How does an antibody grip a ridge of tryptophans and prolines? This site on a cyanovirin-N domain-containing protein from Fusarium presents greasy rings on loops and strands, mixed with acidic side chains and exposed backbone. A binder has to cover the rings without stranding the polar groups that it takes away from water.

The target sequence: MMKRIAVFICLLGSTAAAIDRSCVDIKFDSSTNTLSGRCLPYDNSGYLPTALDLDRCFGYDGKELTPDGKNFSDSCNNCRMFTAPDPWWGGKIYWLGCTCDGKAEEATAPIEAAVAHEYVHNENGVLVC

The starting antibody Fv: VH: EVQLVESGGGLVQPGGSLRLSCAASGFTFSDYFMNWVRQAPGKGLEWVGQILSKARGGTTHYAESVKGRFTISRDDSKNSLYLQMNSLKTEDTAVYYCARREEKQPSFEYWGQGTTVTVSS VL: DIVMTQTPLSLSVTPGQPASISCKSSQSFNHSIFLWTLNWVLQKPGQSPQRLIYEASKRASGVPDRFSGSGSGTDFTLKISRVEAEDVGVYYCMQTFDGSTFGQGTKLEIK

In silico complex, binder last:
């Protein structure tokens, strides 16, 4: 097995977070608040296109974006996706940031996370929360 | 009783190398994230780097000041954490501590007693 | 890197009087999850560092209730309601969100 280190390093050089390490081409559409990508099913048959309306995944409690809530867009706009640390595992993951209730400070939340919370993840080729 | 015991410190010239060890006991070592923290004489604490548990792939992270010169490793069969220090500089002179961190509680719960590294001509 | 800035860097306190130490981070994400990554560490003279406060406000085992931590966003505070002689040492705030970084330390002395 002669391709273990040099090839492996090149393949792992990506800085973009990967939902459960099983999705590619993750994109966020700020006009619809839709997360999209291509994710592997359990049988590894190939990446399947999938999309998720983040209003089904996040709410806003007047203070912060809440990953077990719904309908954050009722109070929030100008949303973006960005990468920032996973505070538990130290890797980079996708985060959601929005302007909420006209406040100057952006409200943020992890889209994906290493801890056992019900954040956005890949379930058999489908982005779910 | 949880114990962390550092060793391998000593006097080394600039440009030299040194390997520190941290012997762990009293807990399931492979389940924990481990950290190195240093303290220069008369100065504050400075994080050096971390290594995640085996279950999290043993991934390492380093402070910018040591990146490329220091390497953290672990041997779970020996309950041991290591710090390989290469291309040492006088500013690397410090007491080096190992510290234990849980996966889901990101604080340094237990600290060793430290081992002294002196980098001097 | 996330920079943690402590004030004051030195305190001299009469026994029985309160003390307060401020810690300010260079970054904030407006989400309570970051409180999990804010810690206070005490190093008594001649000793190794020890965990004092974790998750911004939780006392480590054996820490007396005269110690309290609070804060959110970028601004965090450690308070000692009545300073005792055994409290002398250097207090560090610490973040574990992105790697780890410590504040400069606050030296507490008895006057």
């Amino acid at each position: 097995m002669m391709k273990r280190i040099a090839v492996f390093i090149c393949l792992l050089g990506s800085t973009a977070a990967a939902i459960d390490r099983s999705c590619v081409d993750i994109k966020f559409d700020s006009s619809t608040n839709t997360l999209s990508g291509r994710c592997l099913p359990y049988d590894n048959s190939g990446y399947l296109p999938t999309a998720l309306d983040l209003d089904r995944c996040f709410g806003y409690d007047g203070k912060e974006l809440t990953p077990d809530g719904k309908n954050f867009s009722d109070s929030c706009n100008n949303c973006r996706m960005f990468t920032a640390p996973d505070p538990w595992w130290g890797g980079k993951i996708y985060w959601l940031g929005c302007t909420c209730d006209g406040k100057a400070e952006e409200a943020t939340a992890p889209i994906e996370a290493a801890v056992a919370h019900e954040y956005v993840h890949n379930e058999n080729g489908v982005l779910v929360c | 009783e949880v114990q962390l015991v550092e060793s391998g410190g000593g006097l080394v010239q600039p440009g030299g190398s040194l390997r520190l060890s941290c012997a762990a006991s009293g807990f399931t070592f492979s389940d924990y994230f481990m950290n190195w923290v240093r303290q220069a004489p008369g100065k504050g604490l400075e994080w050096v780097g971390q290594i995640l548990s085996k279950a999290r792939g043993g991934t390492t992270h380093y402070a910018e000041s040591v990146k490329g010169r220091f390497t953290i490793s672990r041997d779970d069969s020996k309950n041991s954490l290591y710090l390989q220090m290469n291309s040492l500089k006088t500013e690397d002179t410090a007491v080096y501590y190992c510290a234990r961190r849980e996966e889901k509680q990101p604080s340094f719960e237990y600290w060793g007693q430290g081992t002294t590294v002196t980098v001097s001509s | 890197d996330i920079v943690m800035t402590q004030t004051p860097l030195s305190l001299s306190v009469t026994p029985g009087q309160p003390a307060s130490i401020s810690c300010k981070s260079s970054q904030s994400f407006n989400h309570s999850i970051f409180l999990w990554t804010l810690n206070w560490v005490l190093q008594k003279p001649g000793q190794s560092p020890q965990r004092l406060i974790y998750e911004a406000s939780k006392r480590a085992s054996g820490v007396p209730d005269r110690f309290s931590g609070s804060g959110s966003g970028t601004d965090f505070t450690l308070k000692i309601s009545r300073v005792e002689a055994e409290d002398v040492g250097v207090y560090y705030c610490m973040q574990t969100f992105d790697g780890s970084t410590f504040g400069q330390g606050t030296k507490l002395e008895i006057k």

HC and LC mark the antibody's heavy and light chains, each numbered sequentially. All structures and binding outcomes here are computed predictions, not laboratory measurements.

## Variant 1: Two leucines and a proline

What happens when the starting design takes HC P106L, LC H31P and LC W36L?

Result: Predicted binding is reduced. Originally, LC His31 rests against target Thr108 and Ala109, LC Trp36 meets target Trp88, and HC Pro106 grazes target Pro87 and Trp88. Losing the histidine and tryptophan rings may cost packing, but the variant has no reliable binding position, so the cause stays open.

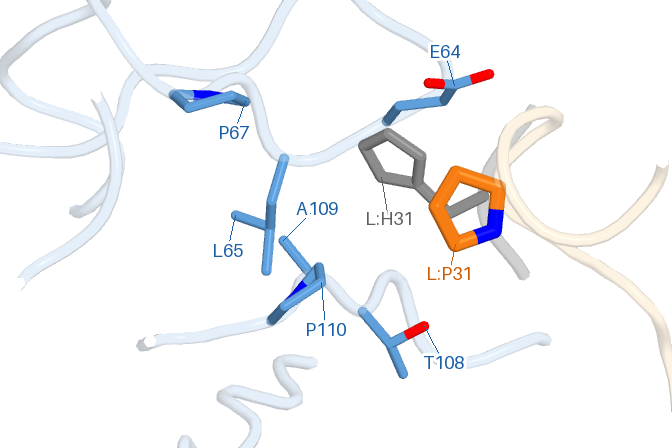
LC H31P, with the old side chain in gray, the new one in orange, and target residues including Glu64, Thr108 and Ala109 in blue. Each close-up shows one of several predicted models, with close polar atoms joined by dashes; the text goes by what most predictions agree on, which may be fewer bonds.

## Variant 2: A charge on each chain

Does the site welcome the charges brought by HC F33R and LC N30D?

Result: This variant is predicted to bind far worse than the start. HC Phe33 normally lies against target Trp89, and LC Asn30 against target Glu105. The new contacts are uncertain, but arginine may be a poor substitute for an aromatic ring, and aspartate could repel the glutamate.

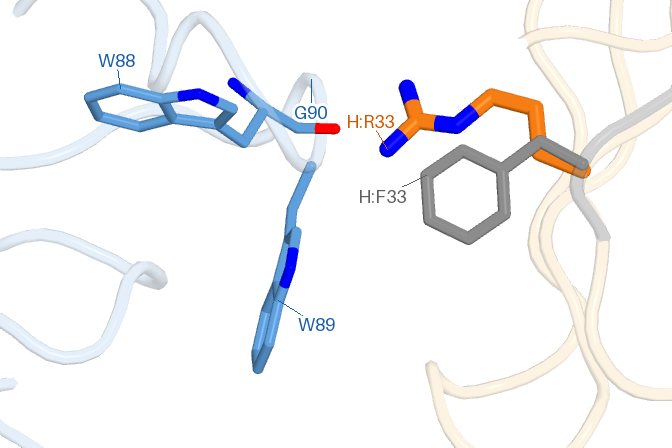
HC F33R near target Trp88, Trp89 and Gly90, with the variant laid onto the earlier design's pose.

## Variant 3: Moving a ring along CDR-L1

How do LC F29R and LC H31Y fare together?

Result: The pair underperforms the start in silico. The swaps replace the phenyl ring touching target Ala84 and the histidine beside target Thr108 and Ala109. No dependable pose emerges, though putting a charge near a nonpolar patch is one plausible cost.

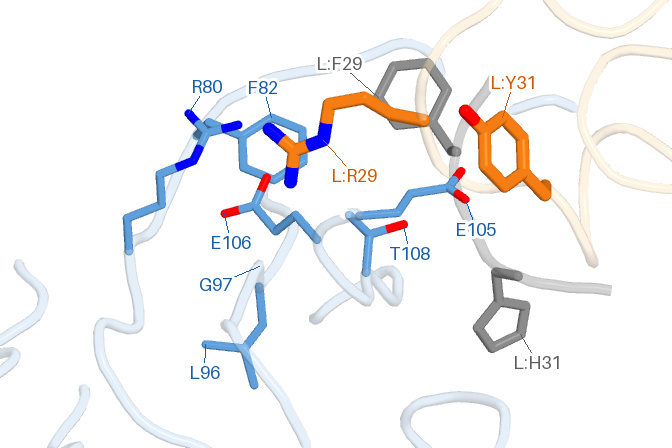
LC F29R and LC H31Y overlaid on the earlier pose, near target Phe82, Glu105 and Thr108.

## Variant 4: Tryptophan for tryptophan

Can HC R101W and LC F97W match the target's rings with more rings?

Result: The variant is far less likely to bind than the start, by the model. HC Arg101 donates a hydrogen bond to the backbone of target Trp88, while LC Phe97 nestles among target Pro85, Pro87 and Trp95. The tryptophans cannot be placed confidently; they may break that bond, crowd that cluster, or both.

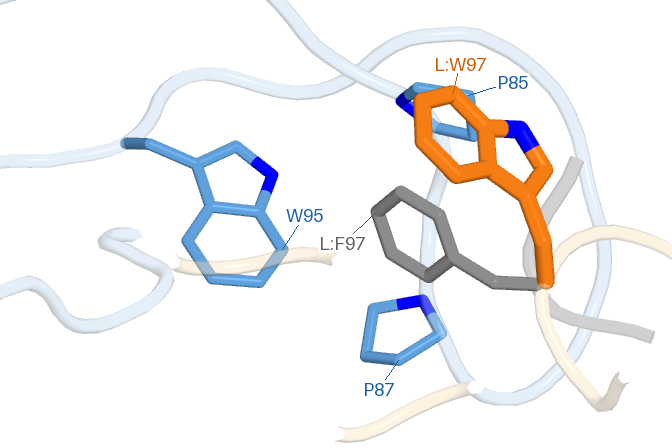
LC F97W beside target Pro85, Pro87 and Trp95.

## Variant 5: Replacing two hydroxyls

What do the larger side chains of LC S32R and LC T37L do?

Result: They reduce predicted binding. LC Ser32 hydrogen-bonds to target Glu64 through both backbone and side chain, and LC Thr37 touches target Pro87. Arginine looks like a natural partner for glutamate, but there is no trustworthy pose to show a salt bridge. Serine's short reach may matter more than charge.

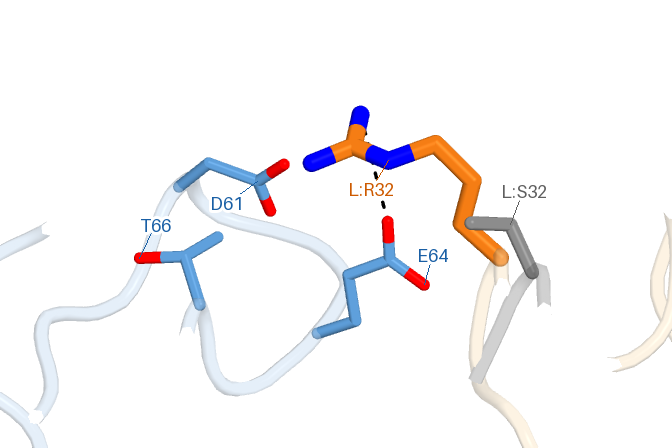
LC S32R with target Asp61, Glu64 and Thr66.

## Variant 6: Three swaps across CDR-L1

What about LC S28Y, LC S32N and LC T37V?

Result: Predicted binding falls far below that of the start. LC Ser28 has no steady contact to lose, whereas the other swaps alter the partners of target Glu64 and Pro87. Asparagine may miss serine's hydrogen-bond geometry, but with the complex unresolved, no single swap can be blamed.

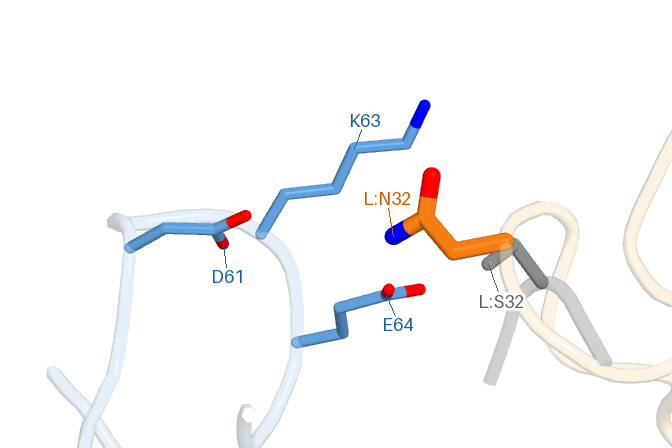
LC S32N superimposed on the earlier pose, near target Asp61, Lys63 and Glu64.

## Variant 7: Around target Trp89

How does the design respond to HC F33Y, HC R56Q and LC S28R?

Result: It is predicted to bind worse. HC Phe33 and HC Arg56 both lean on target Trp89, while LC Ser28 has no lasting partner. Arginine's flat, charged tip suits an indole ring, so glutamine may offer less, although the new arrangement is too uncertain to tell.

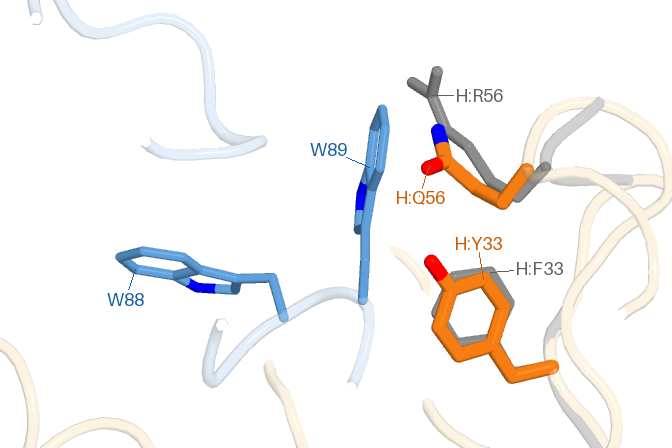
HC F33Y and HC R56Q placed on the earlier pose, beside target Trp88 and Trp89.

## Variant 8: Lysine and tryptophan

Do LC S32K and LC F97W suit this surface?

Result: This variant underperforms in silico, leaving the start as the best design so far. Lysine removes the hydroxyl that bonds to target Glu64, and tryptophan enlarges the ring facing target Pro85, Pro87 and Trp95. Without a settled pose, a poor fit at either spot is only an inference.

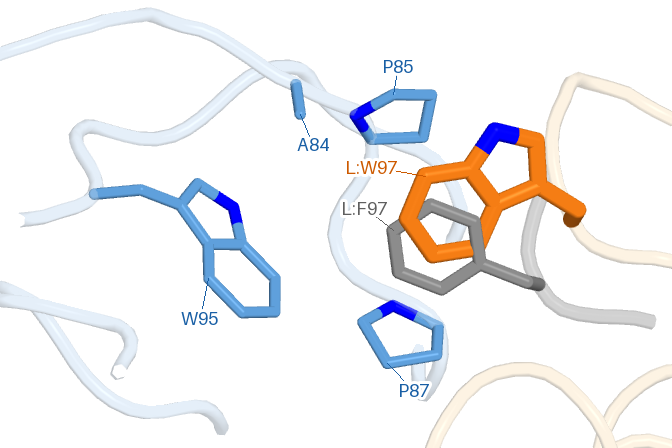
LC F97W among target Ala84, Pro85, Pro87 and Trp95.

## Variant 9: A leucine and a proline

What comes of pairing HC K104L with LC H31P?

Result: Predicted binding is improved, and both swaps carry forward. HC Lys104 only brushes target Trp88, whereas leucine settles against target Val115, a sensible nonpolar match. LC Pro31 contacts target Glu64 in place of histidine's partners, Thr108 and Ala109.

Nearby, LC Asn30 trades its contact with target Glu105 for a hydrogen bond to the backbone of target Thr108, and HC Glu103 stops packing against target Trp89. Either swap could underlie the gain.

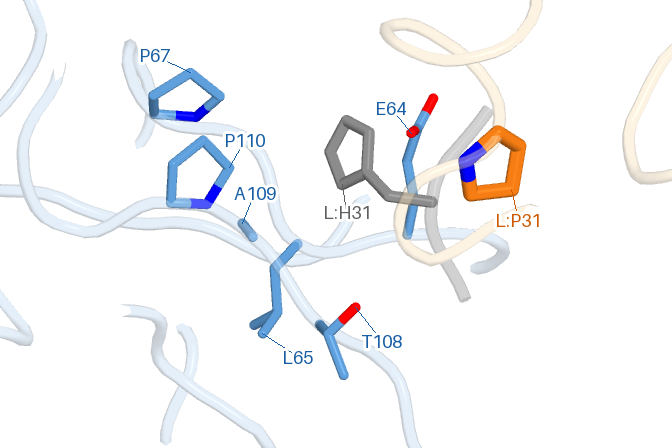
LC H31P with target Glu64, Thr108, Ala109 and Pro110.

## Variant 10: Tyrosine and methionine

On this background, what do LC F29Y and LC P31M change?

Result: The variant outperforms variant 9 in silico and becomes the best design so far. In variant 9, LC Phe29 touches target Trp95 and its backbone hydrogen-bonds to target Thr108. Tyrosine keeps both and also covers target Ala84 and Pro85.

LC Met31 replaces proline's packing against target Glu64 with a backbone hydrogen bond. The wider ring contact, the new bond or both may help.

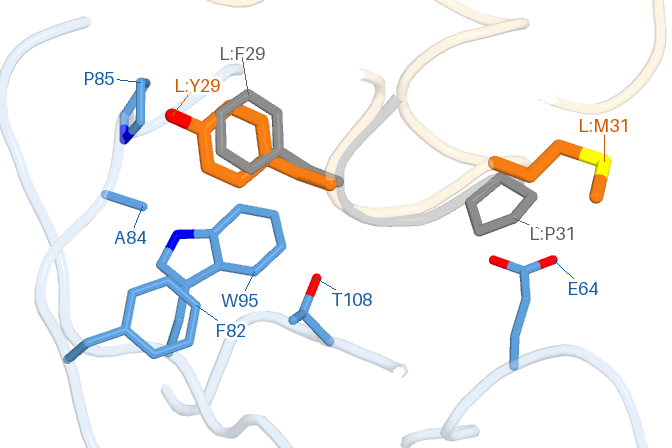
LC F29Y and LC P31M with target Glu64, Ala84, Pro85, Trp95 and Thr108.

## Variant 11: Reshaping CDR-L1

Where do LC Y29N, LC S32I and LC I33V lead?

Result: The model rates this variant far less likely to bind than variant 10, and cannot place it reliably. It gives up the tyrosine ring on target Ala84, Pro85 and Trp95, along with the serine hydroxyl on target Glu64. It also shortens LC Ile33, which spans target Pro87, Trp88 and Pro110. Any of these losses could matter.

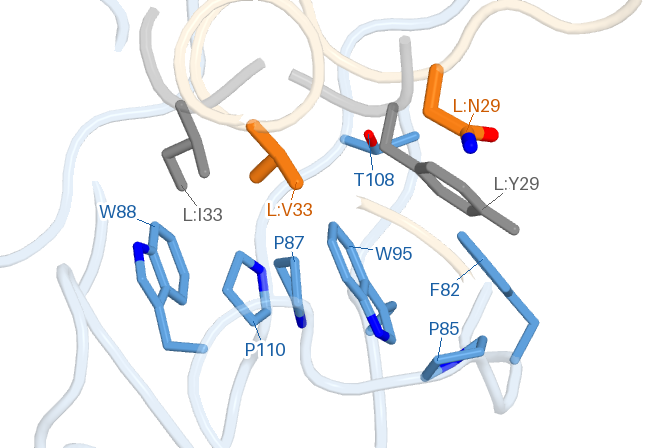
LC I33V and LC Y29N near target Pro85, Pro87, Trp88, Trp95 and Pro110.

## Variant 12: Around target Trp88

What do HC P106L, LC M31P and LC W36L do to variant 10?

Result: The new variant is predicted to bind better, and all three swaps are kept. The antibody shifts on the target, and HC Leu106 packs against target Pro87 and Trp88, where proline had no steady contact. LC Leu36 only skims Trp88, which the tryptophan had leaned on, and LC Pro31 just grazes target Glu64, without methionine's backbone bond.

The heavy chain seems to take over some packing from the light. These same three residues underperform in variant 1, which lacks HC Leu104 and LC Tyr29, so their value appears to depend on context.

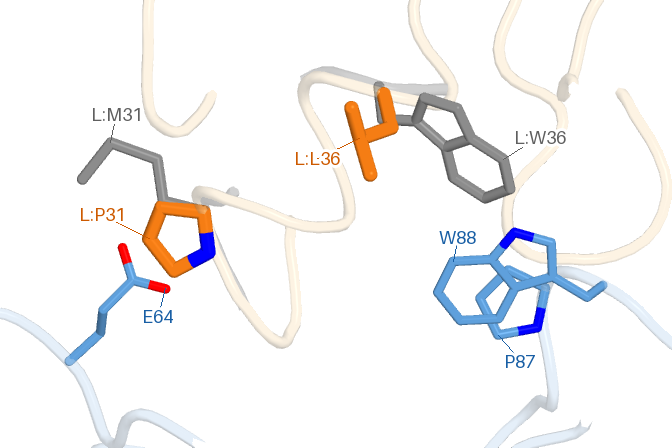
LC W36L and LC M31P with target Glu64, Pro87 and Trp88.

## Variant 13: Close chemical relatives

What follows from the conservative swaps HC R56K and LC I33L?

Result: Predicted binding is sharply reduced relative to variant 12. Lysine still meets target Trp89, as arginine does, but LC Leu33 keeps only target Pro110 and loses Pro87 and Trp88.

The pose moves too. HC Leu52 slides from target Trp89 to Gly90, and HC His61 loses its bond to the backbone of target Gly91. HC Arg101 gains a bond to the backbone of target Pro87, and LC Leu36 gains packing against target Trp88. Isoleucine's branching may be important, though lysine could share the blame.

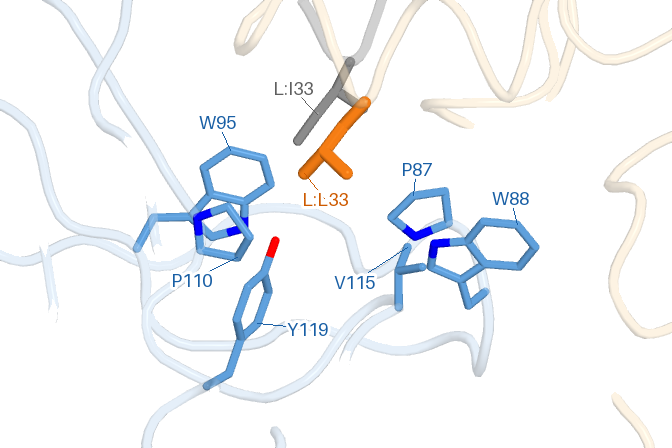
LC I33L with target Pro87, Trp88 and Pro110.

## Variant 14: Smaller side chains

How do HC T59S, LC Y29L and LC I33T perform?

Result: They underperform variant 12 by a wide margin in silico, with no convincing pose. HC Thr59 makes only glancing contact with target Arg21, so the light chain is the likelier cause. Leucine removes the ring covering target Ala84, Pro85 and Trp95, while threonine brings a hydroxyl to the greasy patch of target Pro87, Trp88 and Pro110.

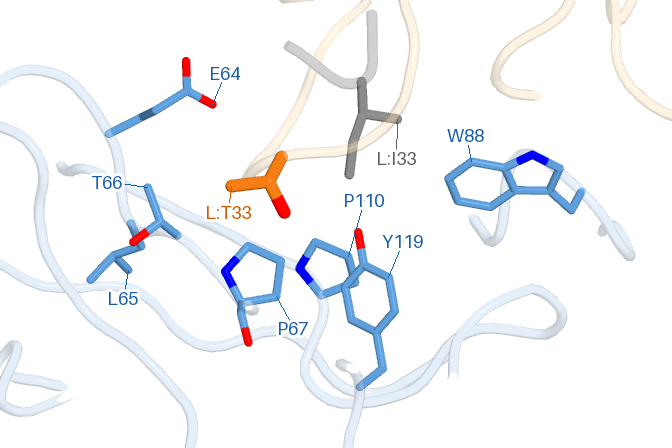
LC I33T laid onto the earlier pose, near target Trp88, Pro110 and Tyr119.

## Variant 15: Two swaps in CDR-H3

What happens with HC L106P and HC E109D?

Result: Predicted binding is essentially unchanged, and neither swap is kept. Proline only brushes target Pro87, giving up leucine's packing against Pro87 and Trp88, and neither acid at HC position 109 steadily touches the target. HC Leu104 gains target Ala116, while LC Tyr29 loses target Trp95 and LC Ser32 loses its backbone bond to target Glu64. The contacts do not readily explain the tie.

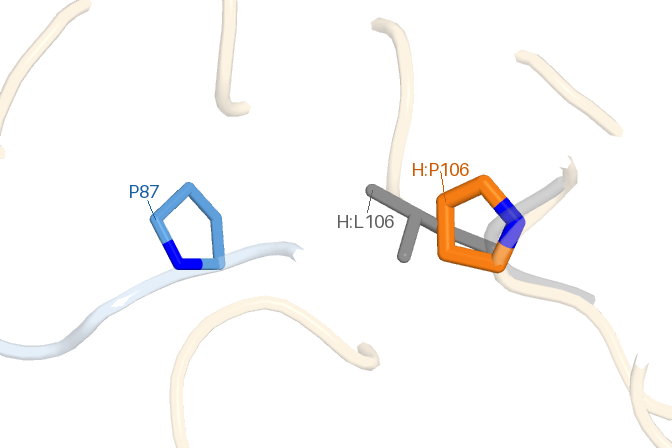
HC L106P beside target Pro87, with the old binder laid onto the new pose.

## What this target wants

The best design overall is variant 12, carrying HC K104L and P106L with LC F29Y, H31P and W36L. It is predicted to bind far better than the start, with a confidently modelled interface.

Its sequence: VH: EVQLVESGGGLVQPGGSLRLSCAASGFTFSDYFMNWVRQAPGKGLEWVGQILSKARGGTTHYAESVKGRFTISRDDSKNSLYLQMNSLKTEDTAVYYCARREELQLSFEYWGQGTTVTVSS VL: DIVMTQTPLSLSVTPGQPASISCKSSQSYNPSIFLLTLNWVLQKPGQSPQRLIYEASKRASGVPDRFSGSGSGTDFTLKISRVEAEDVGVYYCMQTFDGSTFGQGTKLEIK

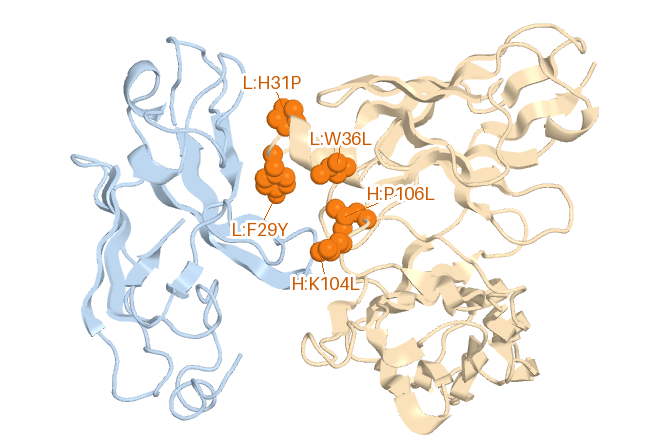
The whole final complex, with the target in pale blue, the binder in pale orange and side chains that differ from the start as orange spheres.

The predictions favor closely fitted nonpolar side chains over the target's rings. That means aromatic LC Tyr29 on target Ala84, Pro85 and Trp95, branched LC Ile33 across Pro87, Trp88 and Pro110, and LC Phe97 among Pro85, Pro87 and Trp95. HC Leu52 and HC Arg56 cover target Trp89, and HC Leu104 reaches target Val115. HC Leu106 adds contact but appears dispensable.

They also favor well-placed hydrogen bonds: small, polar LC Ser32 and LC Asn30 to target Glu64, LC positions 29 and 30 to target Thr108, and HC Arg101 and HC His61 to the target backbone at Trp88 and Gly91.

The swaps to avoid, by the model, are those that remove the ring at LC 29, enlarge LC Ser32 or LC Phe97, or replace LC Ile33, HC Phe33, LC Thr37, HC Arg56 or HC Arg101. Each is tested only alongside other swaps, so these preferences are inferences, and shape and context may count as much as chemical class.